User: Which surface of this GNAT family N-acetyltransferase does the nanobody cover?

Target: MQNIKIIQEKLTAKGIKLVIKEKKKEIGRVYLYFLNNDLHKKPFCYFEDLFVAKNFRRKGVGTRLVRESIKLAKKNKCYKIVATSRHFNETAHVFYKWLGFKNHGLEFRVDLPHA

Starting nanobody: QVQLVESGGGLVQAGGSLRLSCAASGSDDDPDLMGWYRQAPGKERELVAAILSNGKTYYADSVKGRFTISRDNAKNTVYLQMNSLKPEDTAVYYCNFQILLGGSYTGPVKSYWGKGTPVTVSS

Predicted complex (target, then binder):
Amino acid sequence: MQNIKIIQEKLTAKGIKLVIKEKKKEIGRVYLYFLNNDLHKKPFCYFEDLFVAKNFRRKGVGTRLVRESIKLAKKNKCYKIVATSRHFNETAHVFYKWLGFKNHGLEFRVDLPHA
Amino acid sequence: QVQLVESGGGLVQAGGSLRLSCAASGSDDDPDLMGWYRQAPGKERELVAAILSNGKTYYADSVKGRFTISRDNAKNTVYLQMNSLKPEDTAVYYCNFQILLGGSYTGPVKSYWGKGTPVTVSS
Repeated sequence: MQNIKIIQEKLTAKGIKLVIKEKKKEIGRVYLYFLNNDLHKKPFCYFEDLFVAKNFRRKGVGTRLVRESIKLAKKNKCYKIVATSRHFNETAHVFYKWLGFKNHGLEFRVDLPHA
Repeated sequence: QVQLVESGGGLVQAGGSLRLSCAASGSDDDPDLMGWYRQAPGKERELVAAILSNGKTYYADSVKGRFTISRDNAKNTVYLQMNSLKPEDTAVYYCNFQILLGGSYTGPVKSYWGKGTPVTVSS
């Protein structure tokens, strides 16, 4: 083969932010992205940037956000929900496992100069 | 400045019990996770049991039904009750306290580890 071309075929995605506020202040949030490709009939949900304010971590805010995320992913016909976490973040690892997530693989990252 | 001190390890016969303790000193921060990990020679460190700030507990499959994690908030201490011990439980046991900085589950953490307490289970 003398010339191999890369052809770009565009895909679309949807995003939802779940947020809990107290007195107009964000005390918890998470972002959900619903992603498709032509290898799967159903989308998957990418779960990102879970945040719970320190004073609300003992009050079940994080659990509510994750359980609602799973419910919403099911409503959107997702076949899986994926979260990532850094190697040293034992708290997130234990929290996700307790909620039924499994360690499925590694995250790899390259930082881009102009980000 | 936080220091974690483990105690309660030692030599025990298979089928026996041990109770590990981990006391924190110098801390007025409430951890998001308190946990017990172990490392046997030639193996990777593994999670044994953890207690989250919401009070829920997690156990590795290999110890479910035999080990119990608990905490005493008044003493800033976490315990691991180990029953029905097996030779495969032989390892150095480490306690871990972790705090999420800034509230983000994707952001930086502050992590404290004890020096470890050896546990040997003879057959």

Reply: It covers target loops carrying Asp49 to Val52, Arg57, Arg58 and Asn89, plus a helical stretch from Glu90 to Trp98. All structures and binding effects here are computed, and only experiments could confirm them.

User: What does Y105I+V109Y do in the first round?

Reply: Predicted affinity is far lower than at the start. Binder Tyr105 originally rests against target Leu50, Val52, Ala92 and Phe95, and binder Val109 against target Asn89. The mutant cannot be placed reliably, so neither mutation can be singled out.

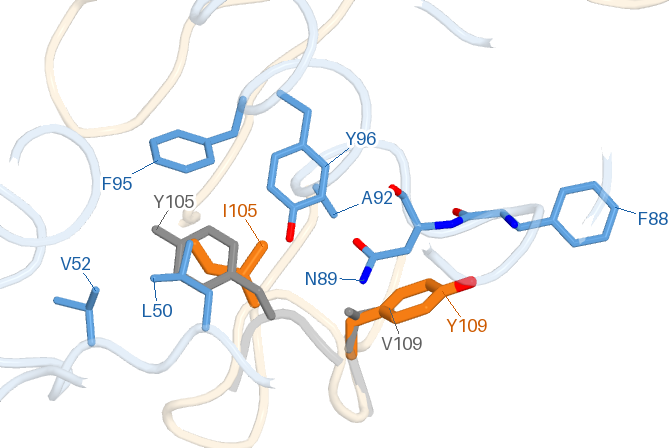
Y105I+V109Y near target Leu50, Asn89 and Phe95, with old side chains gray, new ones orange and target residues blue. Throughout, dashed lines are the polar contacts of just the one model drawn; the text follows the consensus of the predictions, so the two can differ.

User: And D30P+D32P?

Reply: It is a far poorer predicted binder. Binder Asp30 and Asp32 form salt bridges with target Arg58 and Arg57, respectively. Prolines remove those charges and restrict the backbone; either could matter, but the new arrangement is uncertain.

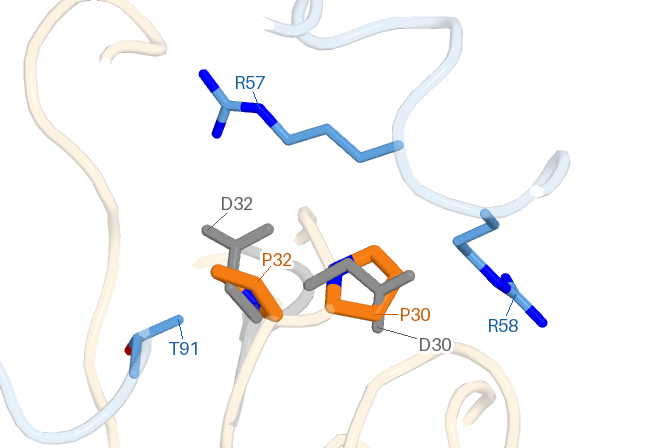
D30P+D32P beside target Arg57 and Arg58.

User: What about L33I+Y105S?

Reply: The pair is predicted to destabilize the complex greatly. Binder Leu33 starts against target Glu90, Thr91 and Val94. No dependable structure emerges, though serine probably cannot fill the space left by the binder's Tyr105 ring.

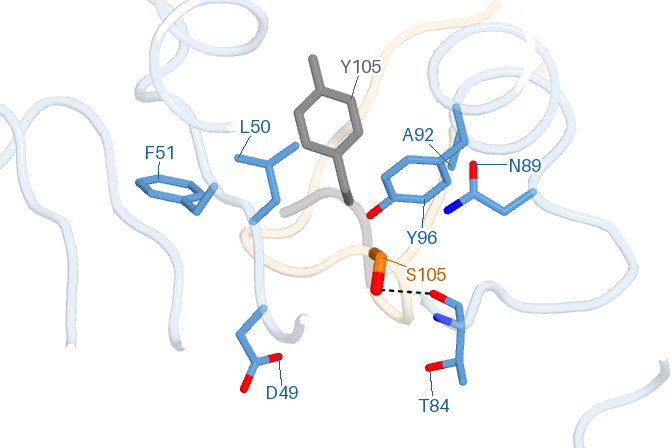
Y105S among target Leu50, Asn89 and Ala92.

User: How does N54L+Q98R fare?

Reply: Predicted affinity is much lower. Binder Asn54 only grazes the target, but binder Gln98 hydrogen-bonds to the target backbone at Phe88, Glu90 and Thr91. Arginine may be too long for that network, although the mutant's contacts are unresolved.

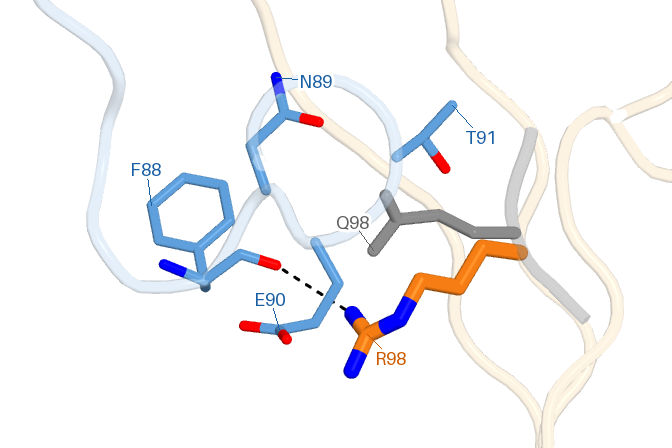
Q98R beside target Phe88, Glu90 and Thr91.

User: What happens with D29G+L52F?

Reply: This is a poorer predicted binder. Binder Asp29 hardly reaches target Lys54, while binder Leu52 sits against target Val94 and Phe95. Phenylalanine might crowd that helix, but there is no trustworthy placement to show it.

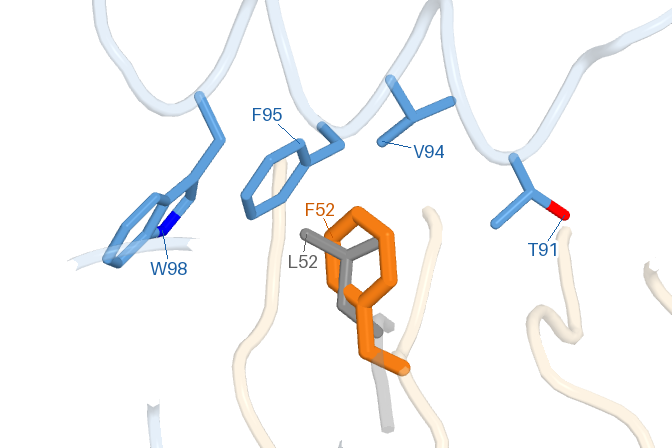
L52F near target Val94, Phe95 and Trp98.

User: And S104T+Y105V?

Reply: Predicted affinity is far lower, and the binding geometry is unclear. Binder Ser104 only brushes target Leu50 and Phe51, so losing the well-packed tyrosine is the likelier cause, though it is not tested alone.

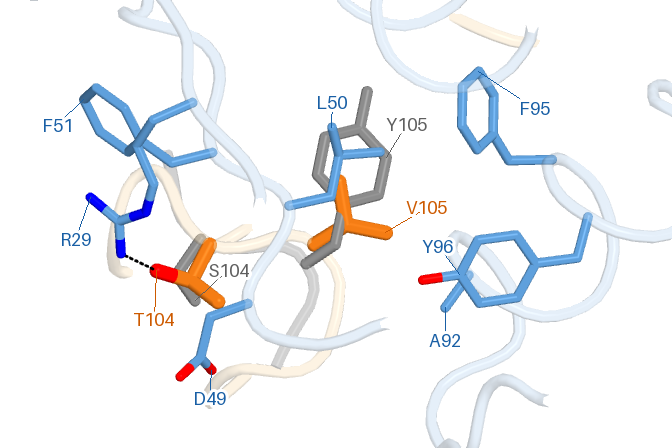
S104T+Y105V near target Leu50, Phe51 and Phe95.

User: What does Y58Q+L100I give?

Reply: Predicted affinity is essentially unchanged, so the start remains the running best. Binder Gln58 keeps the tyrosine's contact with target Lys97 and adds Val94. Binder Ile100 still meets target Thr91 but loses a backbone hydrogen bond to Arg57, and binder Tyr37 loses its bond to target Glu90. Gains and losses may cancel.

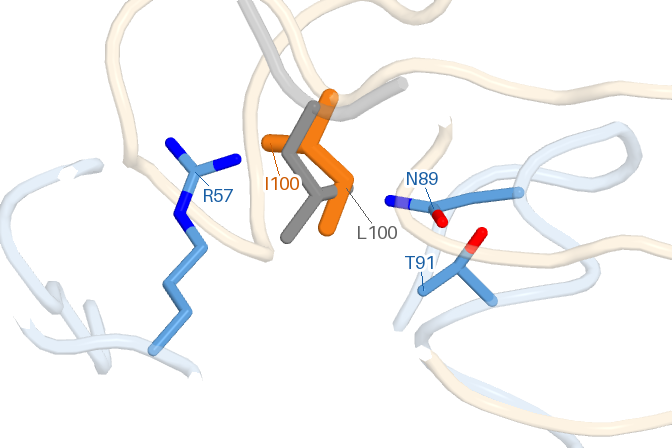
L100I near target Arg57 and Thr91.

User: How about S104N+T106N?

Reply: It is a better predicted binder and becomes the running best. Binder Asn104 hydrogen-bonds to target Asp49, which the serine does not. Binder Asn106 trades threonine's bond to target Asp49 for bonds to the backbone of Asp49, Leu50 and Thr84. The longer amides, able to donate and accept hydrogen bonds, seem to suit these loops, despite binder Tyr37 losing its bond to target Glu90.

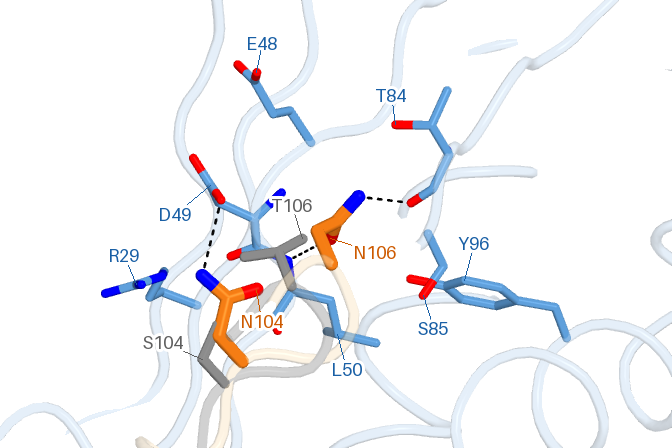
S104N+T106N beside target Asp49, Leu50 and Thr84.

User: What does K56I+L101V do on that background?

Reply: Predicted affinity is higher, and both mutations carry forward. Binder Lys56 lies against target Trp98, whereas Ile56 meets Phe95 as well, plausibly a better hydrophobic match for this aromatic patch. Binder position 101 makes no lasting contact either way, though an indirect contribution is possible.

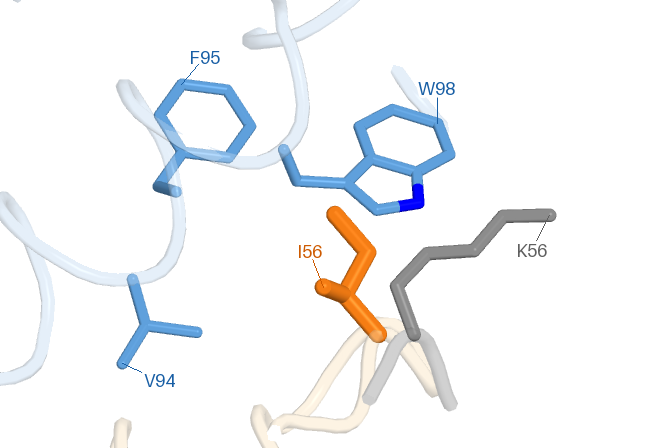
K56I beside target Phe95 and Trp98.

User: And N106L+G107L?

Reply: They are predicted to destabilize the complex relative to the running best. Binder Leu106 still touches target Glu48 and Asp49 and gains a backbone bond to Arg86, but asparagine's bonds to the target backbone vanish. Binder position 107 keeps its backbone bond to target Asn89, so the missing amide is the more apparent cost.

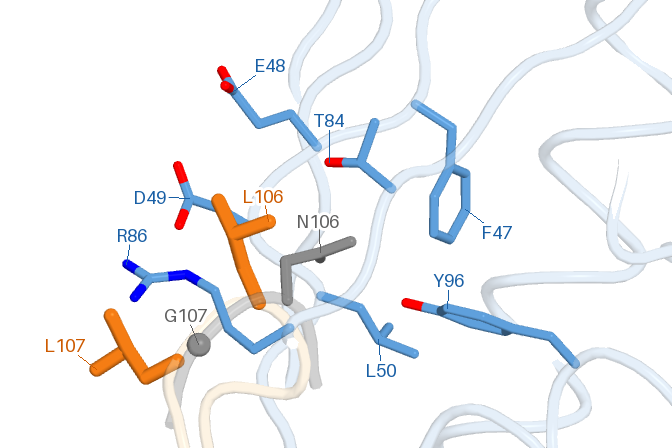
N106L+G107L near target Asp49, Thr84 and Arg86.

User: What comes of L33K+S53N?

Reply: Predicted affinity is far lower. Binder Lys33 retains contact with target Glu90 and Thr91 and even adds a salt bridge to Glu90, while binder Asn53 loses serine's close fit against target Arg58. Partly burying lysine may be costly, but the contacts do not explain so large a drop.

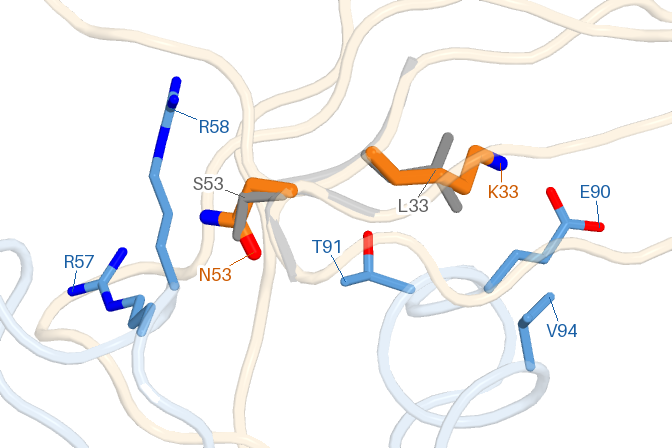
L33K+S53N near target Arg58, Glu90 and Thr91.

User: How does the round with S53A+G102D go?

Reply: The pair is predicted to stabilize the complex and joins the running best. Binder Ala53 exchanges serine's packing against target Arg58 for a backbone hydrogen bond. Binder Asp102, like glycine, only skims target Phe51. Elsewhere, binder Asp30 gains a salt bridge to target Arg57, while binder Tyr105 and Asn106 shed some contacts. Better engagement of the arginines may outweigh those losses.

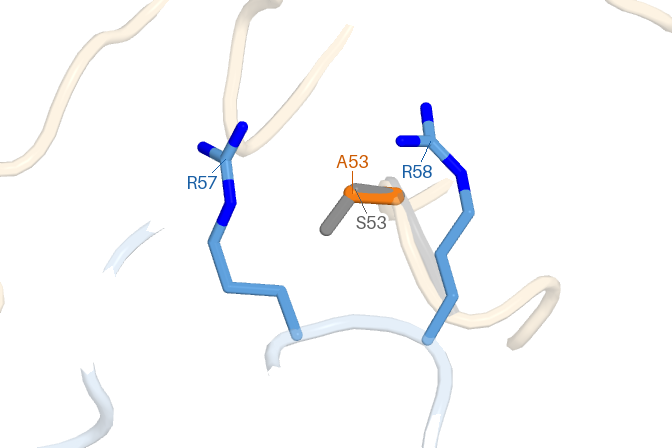
S53A beside target Arg57 and Arg58.

User: What about D32N+L33S?

Reply: The result is a poorer predicted binder. Binder Asn32 replaces the salt bridge to target Arg57 with a hydrogen bond. Binder Ser33 bonds to target Thr91 but gives up leucine's contact with Glu90. The new bonds apparently cannot repay the lost charge and bulk.

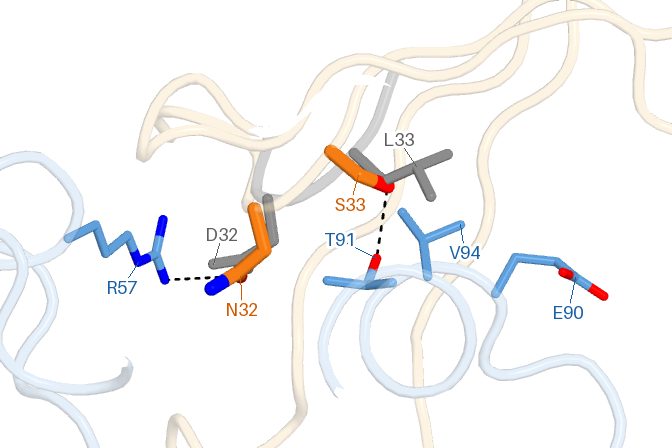
D32N+L33S near target Arg57, Glu90 and Thr91.

User: And L52S+Y105R?

Reply: Predicted affinity is much lower. Binder Leu52 and Tyr105 both lean on target Phe95 and nearby nonpolar residues. A small polar group and a charged one probably suit that surface badly, although the mutant has no reliable modelled position.

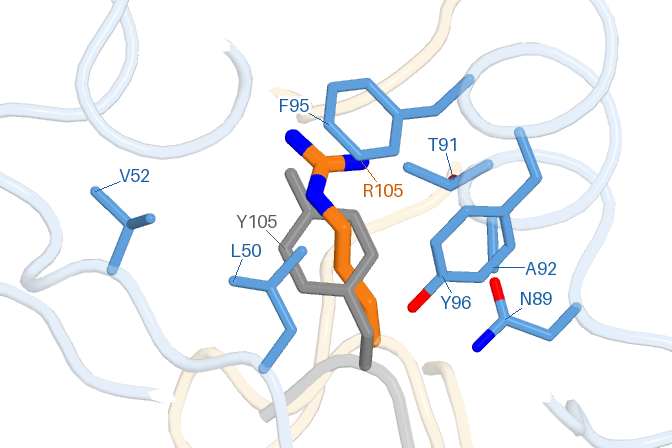
Y105R among target Leu50, Ala92 and Phe95.

User: What does N54D+N104S do?

Reply: It is predicted to destabilize the complex. Binder Asp54 meets target Arg58 more closely than asparagine does, but binder Ala53 loses its bond to that arginine. Restoring binder Ser104 also removes the hydrogen bond to target Asp49. Either loss could contribute.

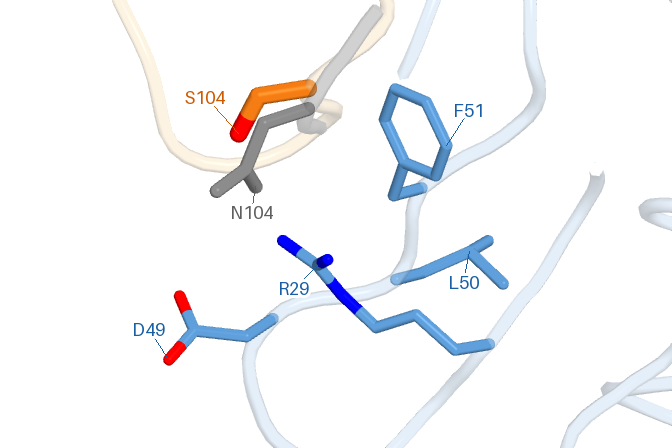
N104S near target Asp49, Leu50 and Phe51.

User: How about N104K+P108L?

Reply: Predicted affinity is lower. Binder Leu108 reaches target Arg86, where proline has no steady contact, but binder Lys104 loses the bond to target Asp49 despite their opposite charges. Hydrogen-bond geometry may matter more than charge here.

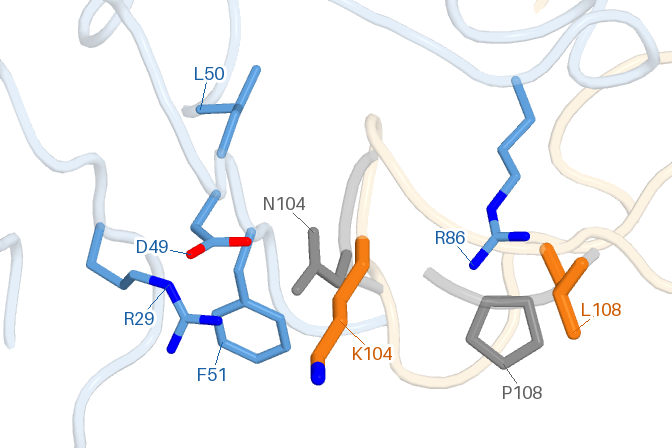
N104K+P108L near target Arg29, Asp49 and Arg86.

User: Which design is best overall?

Reply: The one carrying S53A+K56I+L101V+G102D+S104N+T106N, a far better predicted binder than the start, with a confidently modelled interface.

Its sequence: QVQLVESGGGLVQAGGSLRLSCAASGSDDDPDLMGWYRQAPGKERELVAAILANGITYYADSVKGRFTISRDNAKNTVYLQMNSLKPEDTAVYYCNFQILVDGNYNGPVKSYWGKGTPVTVSS

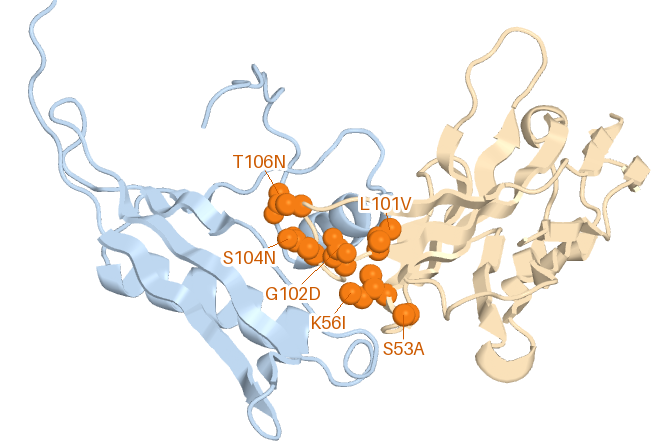
The final complex, with the target pale blue, the binder pale orange and side chains that differ from the start as orange spheres.

User: What does this target want from a binder?

Reply: The predictions favor hydrophobic cover around target Thr91, Val94, Phe95 and Trp98, supplied by binder Leu33, Leu52, Ile56 and the Tyr105 ring. They also favor acidic binder residues at 30 and 32, facing target Arg57 and Arg58. Amides supply much of the hydrogen bonding: binder Gln98 to the target backbone around Glu90, and binder Asn104 and Asn106 around target Asp49.

Because the mutations come in pairs, individual roles remain inferences. Still, the predictions argue against replacing binder Tyr105 or Gln98, removing those acids or amides, putting lysine or serine at binder position 33, or swapping binder Leu52 for phenylalanine or serine.